A glutamate on a helix of bacterial 8-oxo-dGTP diphosphatase sits at the heart of this site, surrounded by more glutamates and a few basic side chains. Facing it is an antibody Fv. Every structure here is computed rather than measured, as is every verdict on whether a mutation helps, hurts or preserves binding.

The target: MIEYTQRKNEMKRNVNIIVVFNQNKSKVLMCKRKKAPFKGLYNFVGGKIEPNEDHLQAAYRELAEETNISKTDIELIHFMDFTYYLDDTLLETYIGTLSTNVDIHGEENQLAWIKLTDDFKDLNRFAGNGNIYHILKEISLMMPF

The starting design: VH: QVQLQESGPGLVKPSETLSLTCTVSGFLVISYNLHWVRQAPGKGLEWLGVIFNSGKTVYNTPFTSRLTISVDTSKNQFSLKLSSVTAADTAVYYCARRLKEYLLHWGQGTLVTVSS VL: EIVLTQSPDFQSVTPKEKVTITCRASQSVDDELHWYQQKPDQSPKLLIKHGDDLQSGIPSRFSGSGSGTDFTLTINSLEAEDAATYYCQQYEDFPVTFGQGTKLEIK

The two are predicted to dock like this:
């Protein structure tokens, strides 16, 4: 545990994603990228974790910045970590479900609710070269809906 | 509409504490990282510090012993206290909200003069 | 601490000319370099984020380029309203730092 935690904290690039489900858990919140890489494709909300930042609070901050969803609208749970050694990157995954209807808008990216029945393997619509499908599949296997 | 507004005394005596409040609208202070920046007359911008949405603070090195940044969640405000001021602390003080890695929303600024 | 050095410190420019302002970082800031405009008695206004990303509402005559240590802000066909002081800023590492500023005046 200590060695694993130390290796995770030693990655040069620490990033998060926040997987947000609507109230009835039929849809997931995504943003359409304005900038390369993956311009025009959907990705989860997320961003860089700052070196001195609490990681759960960083997830809440990224969510607020991207969507205007505040800490009072949702409870985030740290779900899973992915380590990409070739890219020197740690990706932390958080999940949450909106408890109420909230006006959602972003400063930078176009937001959309995507049906969970969509084809997340479609690389012409979804960023991450299949990672979005993989993450949603892991969530469905580990969490009852 | 996101807005930030600095308020506080415009004149502070040497050796006393400079105290400013940033009143915000359009967002909750508990959800963002919030910054103070100052600018001495005729000089450039100087970053003072940040308070994270966790309540943790990071201060610029010259200010670590004198600066306190805090949040009042019930009033949706954040504040700056700078102790033991001298004439060198005369400046326009800005509060700002960070978005990603840049300071997108700034207050209008308030001049604080340190003088007897 | 990452020092940002701008050039020039001051420039007097004729309207409609092209203006180039540079910012050099003392170590790599990757793409975490942002540009601000400050007019007299006003707060800074974000122009360019992440080196080359034009902020919404900023005229297209403004552009940015660079990464790592060398960054450039360009104003194509300068307008009278562009008379201001321009600052670069990095957030790659704490403390957050600004360049010393570049003042543009109109001839």
């Amino acid at each position: 545990m200590i060695e694993y935690t130390q290796r995770k904290n030693e990655m040069k690039r620490n990033v998060n994603i926040i997987v947000v489900f609507n109230q009835n858990k039929s849809k997931v919140l995504m943003c359409k990228r304005k900038k390369a890489p993956f311009k025009g494709l959907y990705n989860f909300v997320g961003g860089k974790i700052e070196p001195n930042e609490d990681h759960l609070q960083a997830a809440y901050r990224e969510l607020a910045e991207e969507t205007n969803i505040s800490k009072t609208d949702i409870e985030l749970i740290h779900f899973m970590d992915f380590t990409y050694y070739l890219d020197d990157t740690l990706l932390e995954t958080y999940i949450g479900t909106l408890s109420t209807n909230v006006d959602i808008h972003g400063e930078e990216n176009q937001l959309a609710w995507i049906k969970l029945t969509d084809d997340f393997k479609d690389l012409n619509r979804f960023a991450g070269n299949g990672n979005i499908y993989h993450i949603l599949k892991e969530i469905s296997l580990m969490m009852p809906f | 509409q996101v807005q930030l507004q600095e308020s506080g005394p415009g004149l502070v005596k040497p050796s006393e504490t400079l105290s400013l409040t940033c009143t915000v609208s359009g967002f909750l202070v508990i959800s963002y990282n919030l910054h103070w920046v100052r600018q001495a007359p005729g000089k450039g911008l100087e970053w003072l510090g940040v308070i994270f949405n966790s309540g943790k603070t990071v201060y610029n090195t010259p200010f670590t012993s004198r600066l306190t940044i805090s949040v009042d969640t019930s009033k949706n405000q954040f504040s700056l206290k700078l102790s033991s001021v001298t004439a060198a602390d005369t400046a326009v003080y800005y509060c700002a909200r960070r978005l990603k890695e840049y300071l997108l929303h700034w207050g209008q600024g308030t001049l604080v003069t340190v003088s007897s | 601490e990452i020092v940002l050095t701008q050039s020039p410190d001051f420039q007097s420019v004729t309207p409609k000319e092209k203006v180039t302002i540079t910012c050099r970082a003392s170590q790599s800031v990757d793409d975490e370099l942002h540009w601000y405009q400050q007019k007299p008695d006003q707060s800074p206004k974000l122009l360019i984020k992440h080196g080359d990303d034009l902020q919404s509402g900023i005229p297209s005559r403004f552009s940015g380029s660079g990464s790592g240590t060398d960054f450039t802000l360009t104003i194509n066909s300068l307008e009278a309203e562009d008379a201001a002081t321009y600052y670069c800023q990095q957030y790659e590492d704490f403390p957050v730092t600004f360049g010393q500023g570049t003042k543009l005046e109109i001839k």

That glutamate is E65. Target residues appear without a prefix, while binder residues carry VH or VL, numbered sequentially along each chain. Each round starts from the baseline, the best design so far.

VH E101R replaces a glutamate that only grazes K48. Is the variant predicted to bind more tightly than the baseline? Yes, far more tightly, and it becomes the baseline. The arginine forms a salt bridge with E50 and rests against K48 despite their shared charge, while VL H50 gains a hydrogen bond to E108. Trading an acid for a base probably suits this acidic surface.

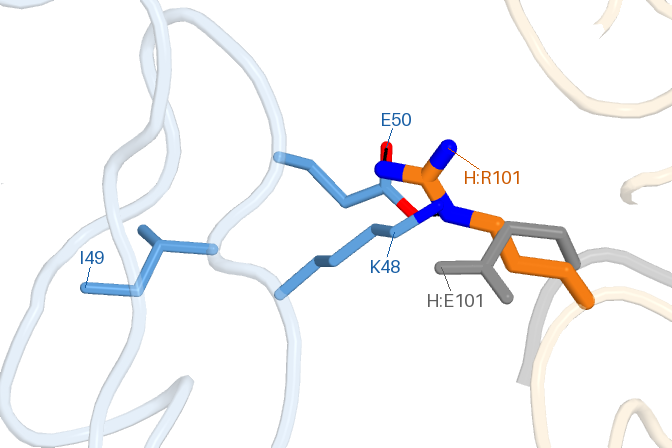
VH E101R with K48, I49 and E50: old side chain gray, new one orange, target residues blue. Throughout, dashed lines are the polar contacts of just the one model drawn; the text counts only contacts that most of the models share.

VH S54 lies against Q57. Would VH S54A be a gain or a loss for predicted binding? Neither, so the baseline stays. Alanine makes the same contact, suggesting that the hydroxyl adds little.

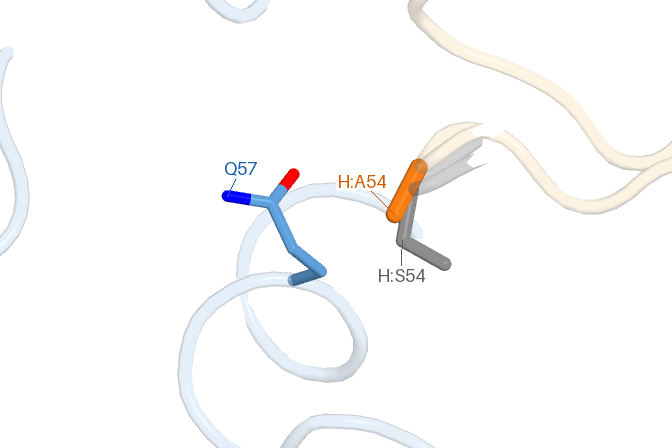
VH S54A beside Q57.

VH S31 hydrogen-bonds to the K71 backbone. For modelled binding, is VH S31G an upgrade or a downgrade? A downgrade. Glycine merely brushes R61 and A64, and both it and VH I30 lose their hydrogen bonds to K71. A looser hold there may outweigh new contacts with I49 and E50 elsewhere.

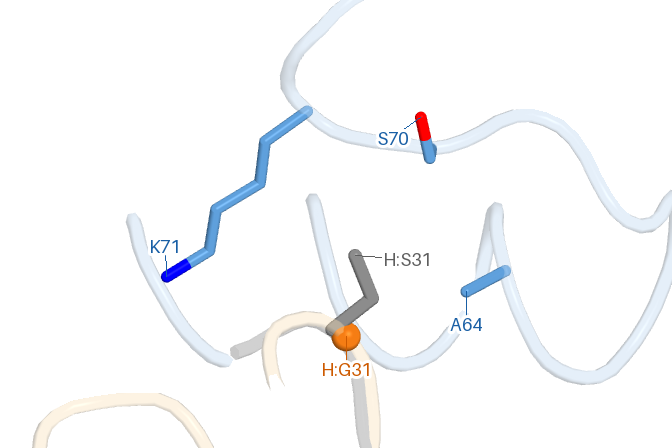
VH S31G with A64, S70 and K71.

VH N33 rests against R61. Should we expect VH N33D to keep, gain or lose binding? It likely keeps it, and is not adopted. Aspartate forms a salt bridge with R61 but sits near E53 and E65, so attraction and repulsion may cancel.

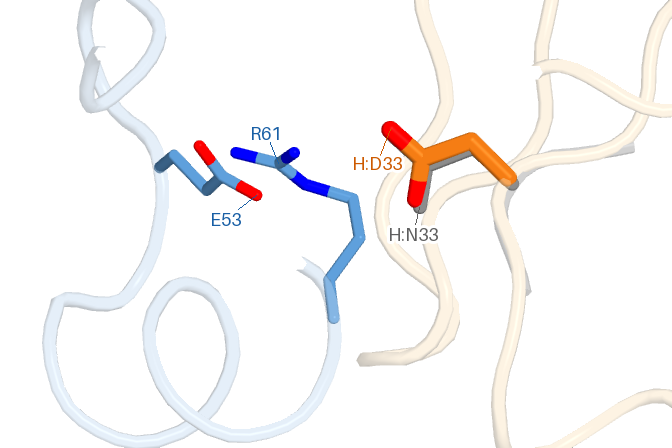
VH N33D with E53 and R61.

VH K100N and VH R101S come together. The lysine forms salt bridges with E62 and E66 and hydrogen-bonds to the G46 backbone, while the arginine pairs with E50. Is predicted binding tighter? No, far weaker, and the antibody can no longer be placed reliably on the target. Losing positive charge among the glutamates is the likely cause, though neither mutation can be singled out.

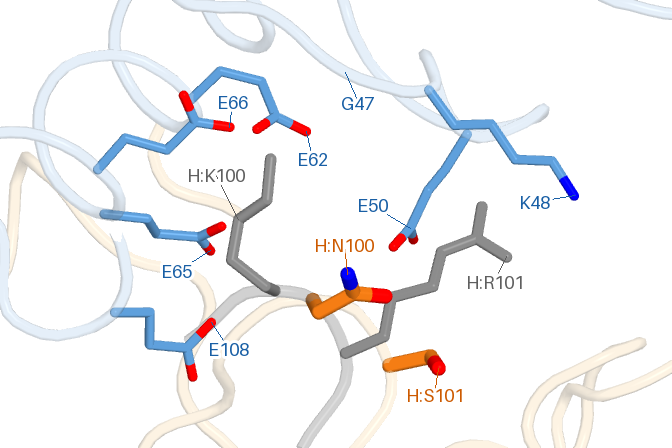
VH K100N and VH R101S with K48, E50, E62, E65 and E66.

VH Y32 lies against A64 and E65, hydrogen-bonding to N68 and the A64 backbone, while VL E92 skims K48. What should VH Y32H with VL E92D do to binding? They are expected to preserve it, and the baseline stands. Histidine keeps the packing without the hydrogen bonds, and the aspartate finds no lasting partner. Ring packing may be what matters here.

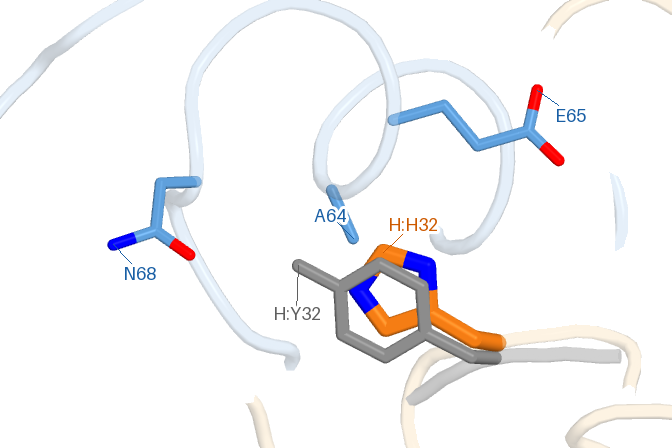
VH Y32H with A64, E65 and N68.

VH R98 forms salt bridges with E50 and E65 and presses against the positive R61. Would VH R98S be a predicted gain or loss? A gain, and the new baseline. Serine hardly reaches E65, but VH N33 now hydrogen-bonds to E50 and E53, and VH F52 meets N52. Removing bulk and charge beside R61 plausibly lets these neighbors settle, even though VH R101 also loses its salt bridge.

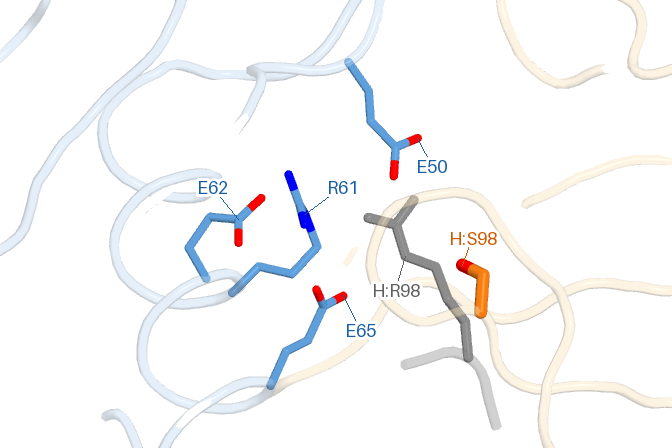
VH R98S with E50, R61, E62 and E65.

VH N53 hydrogen-bonds to the Q57 backbone and, through its own backbone, to K71, while VH L99 leans on E65. Is VH N53I with VH L99H an upgrade or a downgrade? A predicted downgrade. Isoleucine touches Q57 and R61 without those bonds, histidine meets E65 and E107, and VH I30 loses its bond to K71. The lost hydrogen bonds may be responsible, but either mutation could contribute.

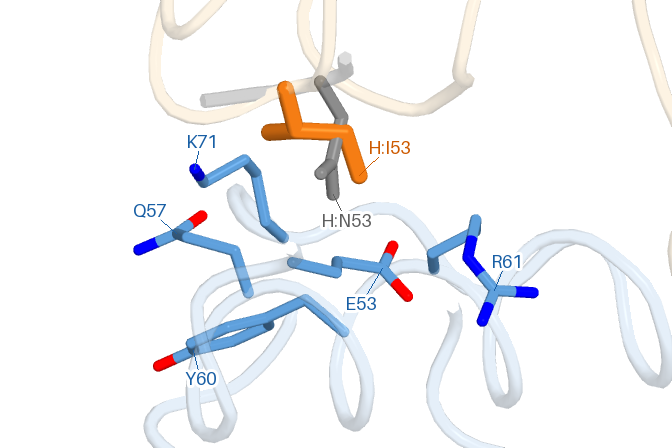
VH N53I with Q57, R61 and K71.

In this baseline VH S31 only brushes the area around S70 and K71, and VL F94 sits against P51. Does VH S31D with VL F94Y tighten predicted binding? Yes, and both join the baseline. Aspartate hydrogen-bonds to S70 and the K71 backbone, tyrosine covers N52 as well as P51, and VL D53 gains a salt bridge with K35. Either the polar anchoring or the broader packing could explain the gain.

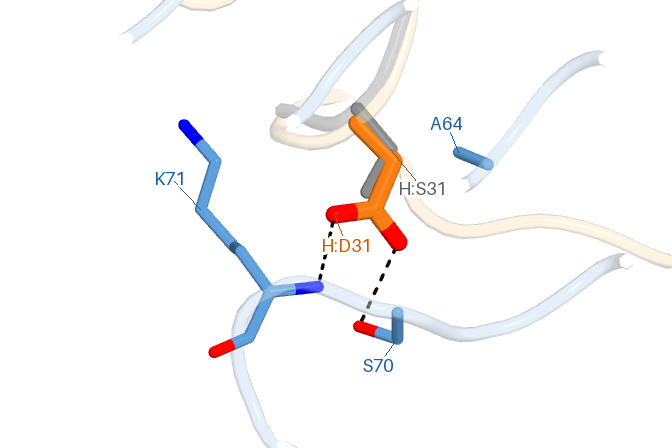
VH S31D with A64, S70 and K71.

The next round pairs VH Y32F with VL E32D. The tyrosine hydrogen-bonds to the A64 backbone, and the glutamate forms a salt bridge with K48. Is binding expected to hold, rise or fall? To hold, leaving the baseline unchanged. Phenylalanine loses the bond but still lies against A64 and E65, and aspartate still reaches K48. The hydroxyl again looks dispensable.

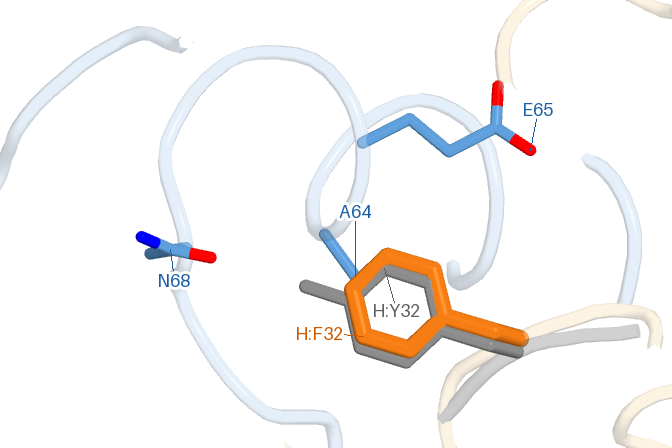
VH Y32F with A64, E65 and N68.

VH I30 touches K71 and bonds to it through its backbone, while VH F52 rests on N52. Would VH I30F with VH F52L be a computed gain or loss? Neither, so both are set aside. Phenylalanine keeps the backbone bond and adds T72, while leucine touches N52 and E53. Hydrogen bonds lost elsewhere, to I49 and E50, may offset the added packing.

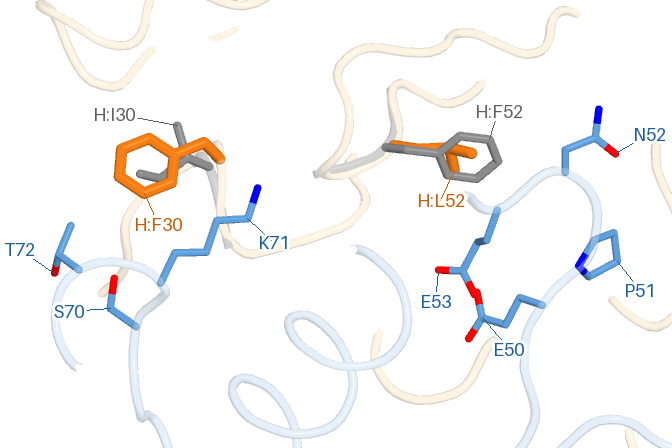
VH I30F and VH F52L with N52, E53, K71 and T72.

VH S54 contacts Q57, and VH S98 scarcely reaches E65. For predicted binding, is VH S54I with VH S98L a step up or down? A step down. Isoleucine meets D54 and Q57, leucine only grazes E50 and E65, and VH N53 loses its Q57 packing and K71 bond. Extra bulk at either position may disturb the fit.

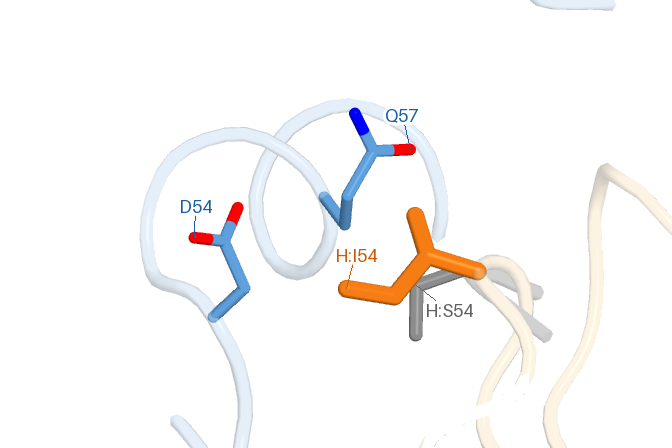
VH S54I with D54 and Q57.

VH L28 lightly touches S70 and T72. Is the VH L28F variant modelled to bind more tightly? No, just as tightly, so leucine stays. The ring settles against S70, while VL D53 loses its salt bridge with K35, apparently an even trade.

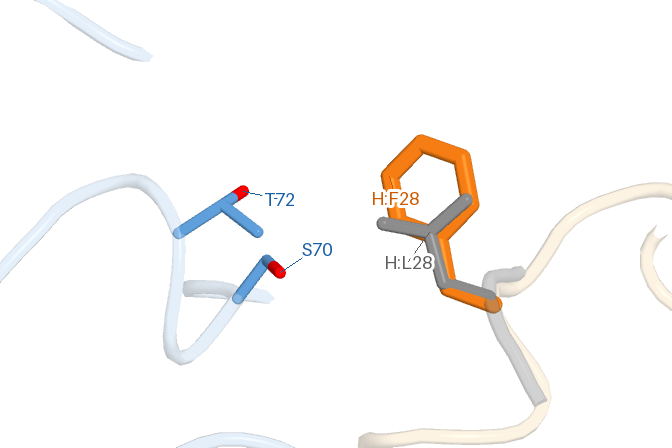
VH L28F with S70 and T72.

VH F52 still rests on N52. Should we expect VH F52R to keep, gain or lose binding? It likely keeps it, and the baseline holds. Arginine only skims P51, N52 and E53 and forms no salt bridge, suggesting that a positive charge needs more than an acidic neighborhood to help.

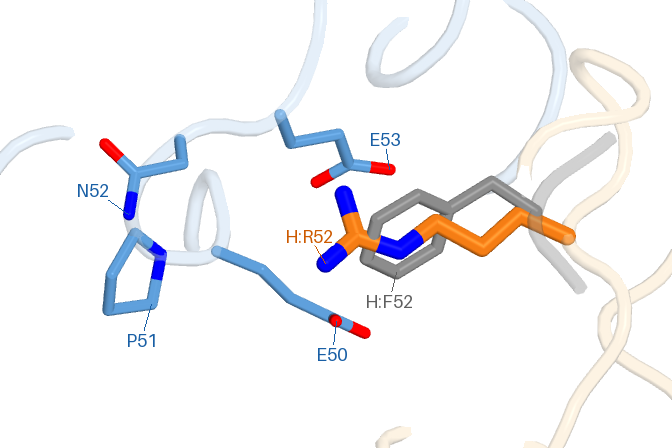
VH F52R with E50, P51, N52 and E53.

VH L99 lies against E65 and E107, and VH Y102 hydrogen-bonds to E108. Would VH L99R with VH Y102N be a predicted gain or loss? Neither, and the pair is not kept. Arginine bonds to the E65 backbone and forms a salt bridge with E108, while asparagine makes no stable contact. One hold on E108 seems to replace another.

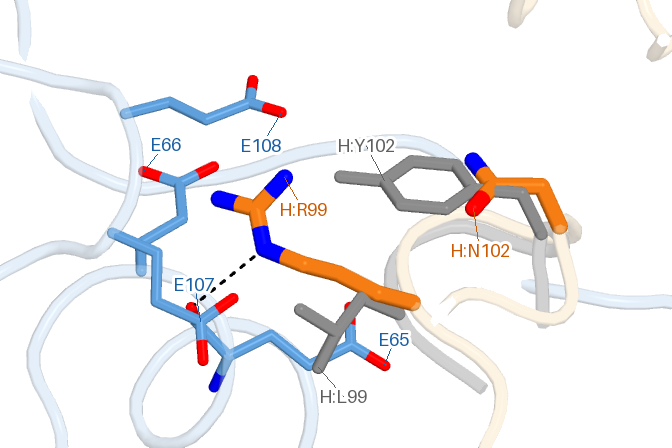
VH L99R and VH Y102N with E65, E66, E107 and E108.

VH L104 just reaches E107. For computed binding, is VH L104R an upgrade or a downgrade? A sideways move, so the baseline remains. Arginine forms a salt bridge with E107, but VL D53 loses its own with K35, which may cancel the benefit.

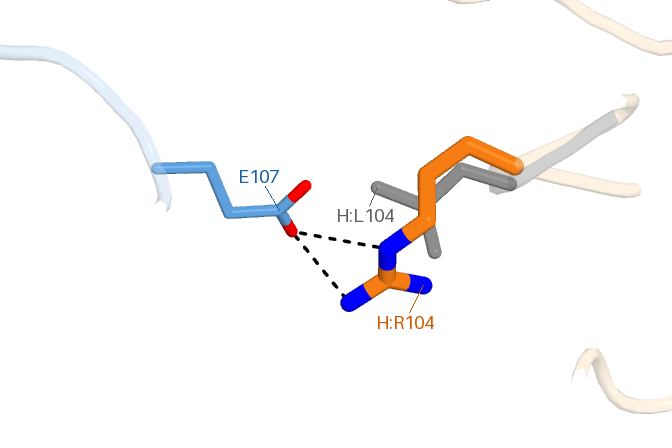
VH L104R beside E107.

The best design overall carries VH S31D, VH R98S, VH E101R and VL F94Y, and is predicted to bind far better than the start.

Its sequence: VH: QVQLQESGPGLVKPSETLSLTCTVSGFLVIDYNLHWVRQAPGKGLEWLGVIFNSGKTVYNTPFTSRLTISVDTSKNQFSLKLSSVTAADTAVYYCARSLKRYLLHWGQGTLVTVSS VL: EIVLTQSPDFQSVTPKEKVTITCRASQSVDDELHWYQQKPDQSPKLLIKHGDDLQSGIPSRFSGSGSGTDFTLTINSLEAEDAATYYCQQYEDYPVTFGQGTKLEIK

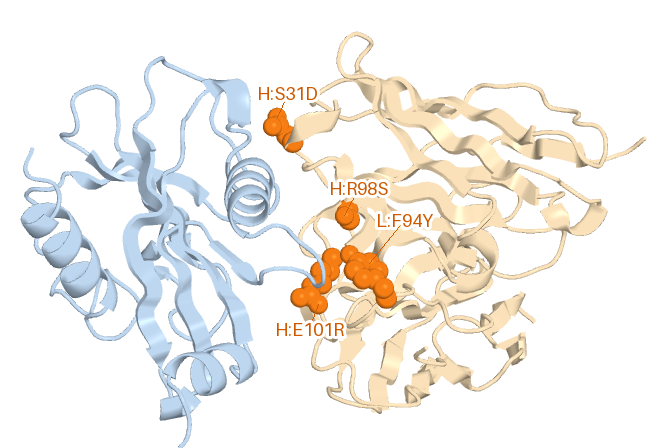
The final complex, with the target pale blue, the binder pale orange and side chains that differ from the start as orange spheres.

Above all, the predictions favor well-placed positive charge in the third VH binding loop: VH K100 against E62 and E66, and VH R101 beside I49 and E50. Nearby, at VH 98, they prefer a small serine to an arginine that lies against R61.

Around that center, the favored design makes polar contacts from VH D31 to S70 and K71, VH N33 to E50 and E53, and VH N53 to Q57 and K71. It also places a ring at VH 32 against A64 and E65, an acid at VL 32 against K48, and VL Y94 over P51 and N52, though that tyrosine's contribution cannot be separated from that of VH D31. VH 28, 30, 52 and 104 tolerate the substitutions tried.

The predictions argue against an acid at VH 101, removing the charges at VH 100 and 101 together, and glycine at VH 31. Bulky hydrophobic residues at VH 53, 54 and 98 are suspect too, although each was tried only alongside another mutation. An extra salt bridge does not by itself improve predicted binding, so weigh it against nearby like charges and the contacts it displaces.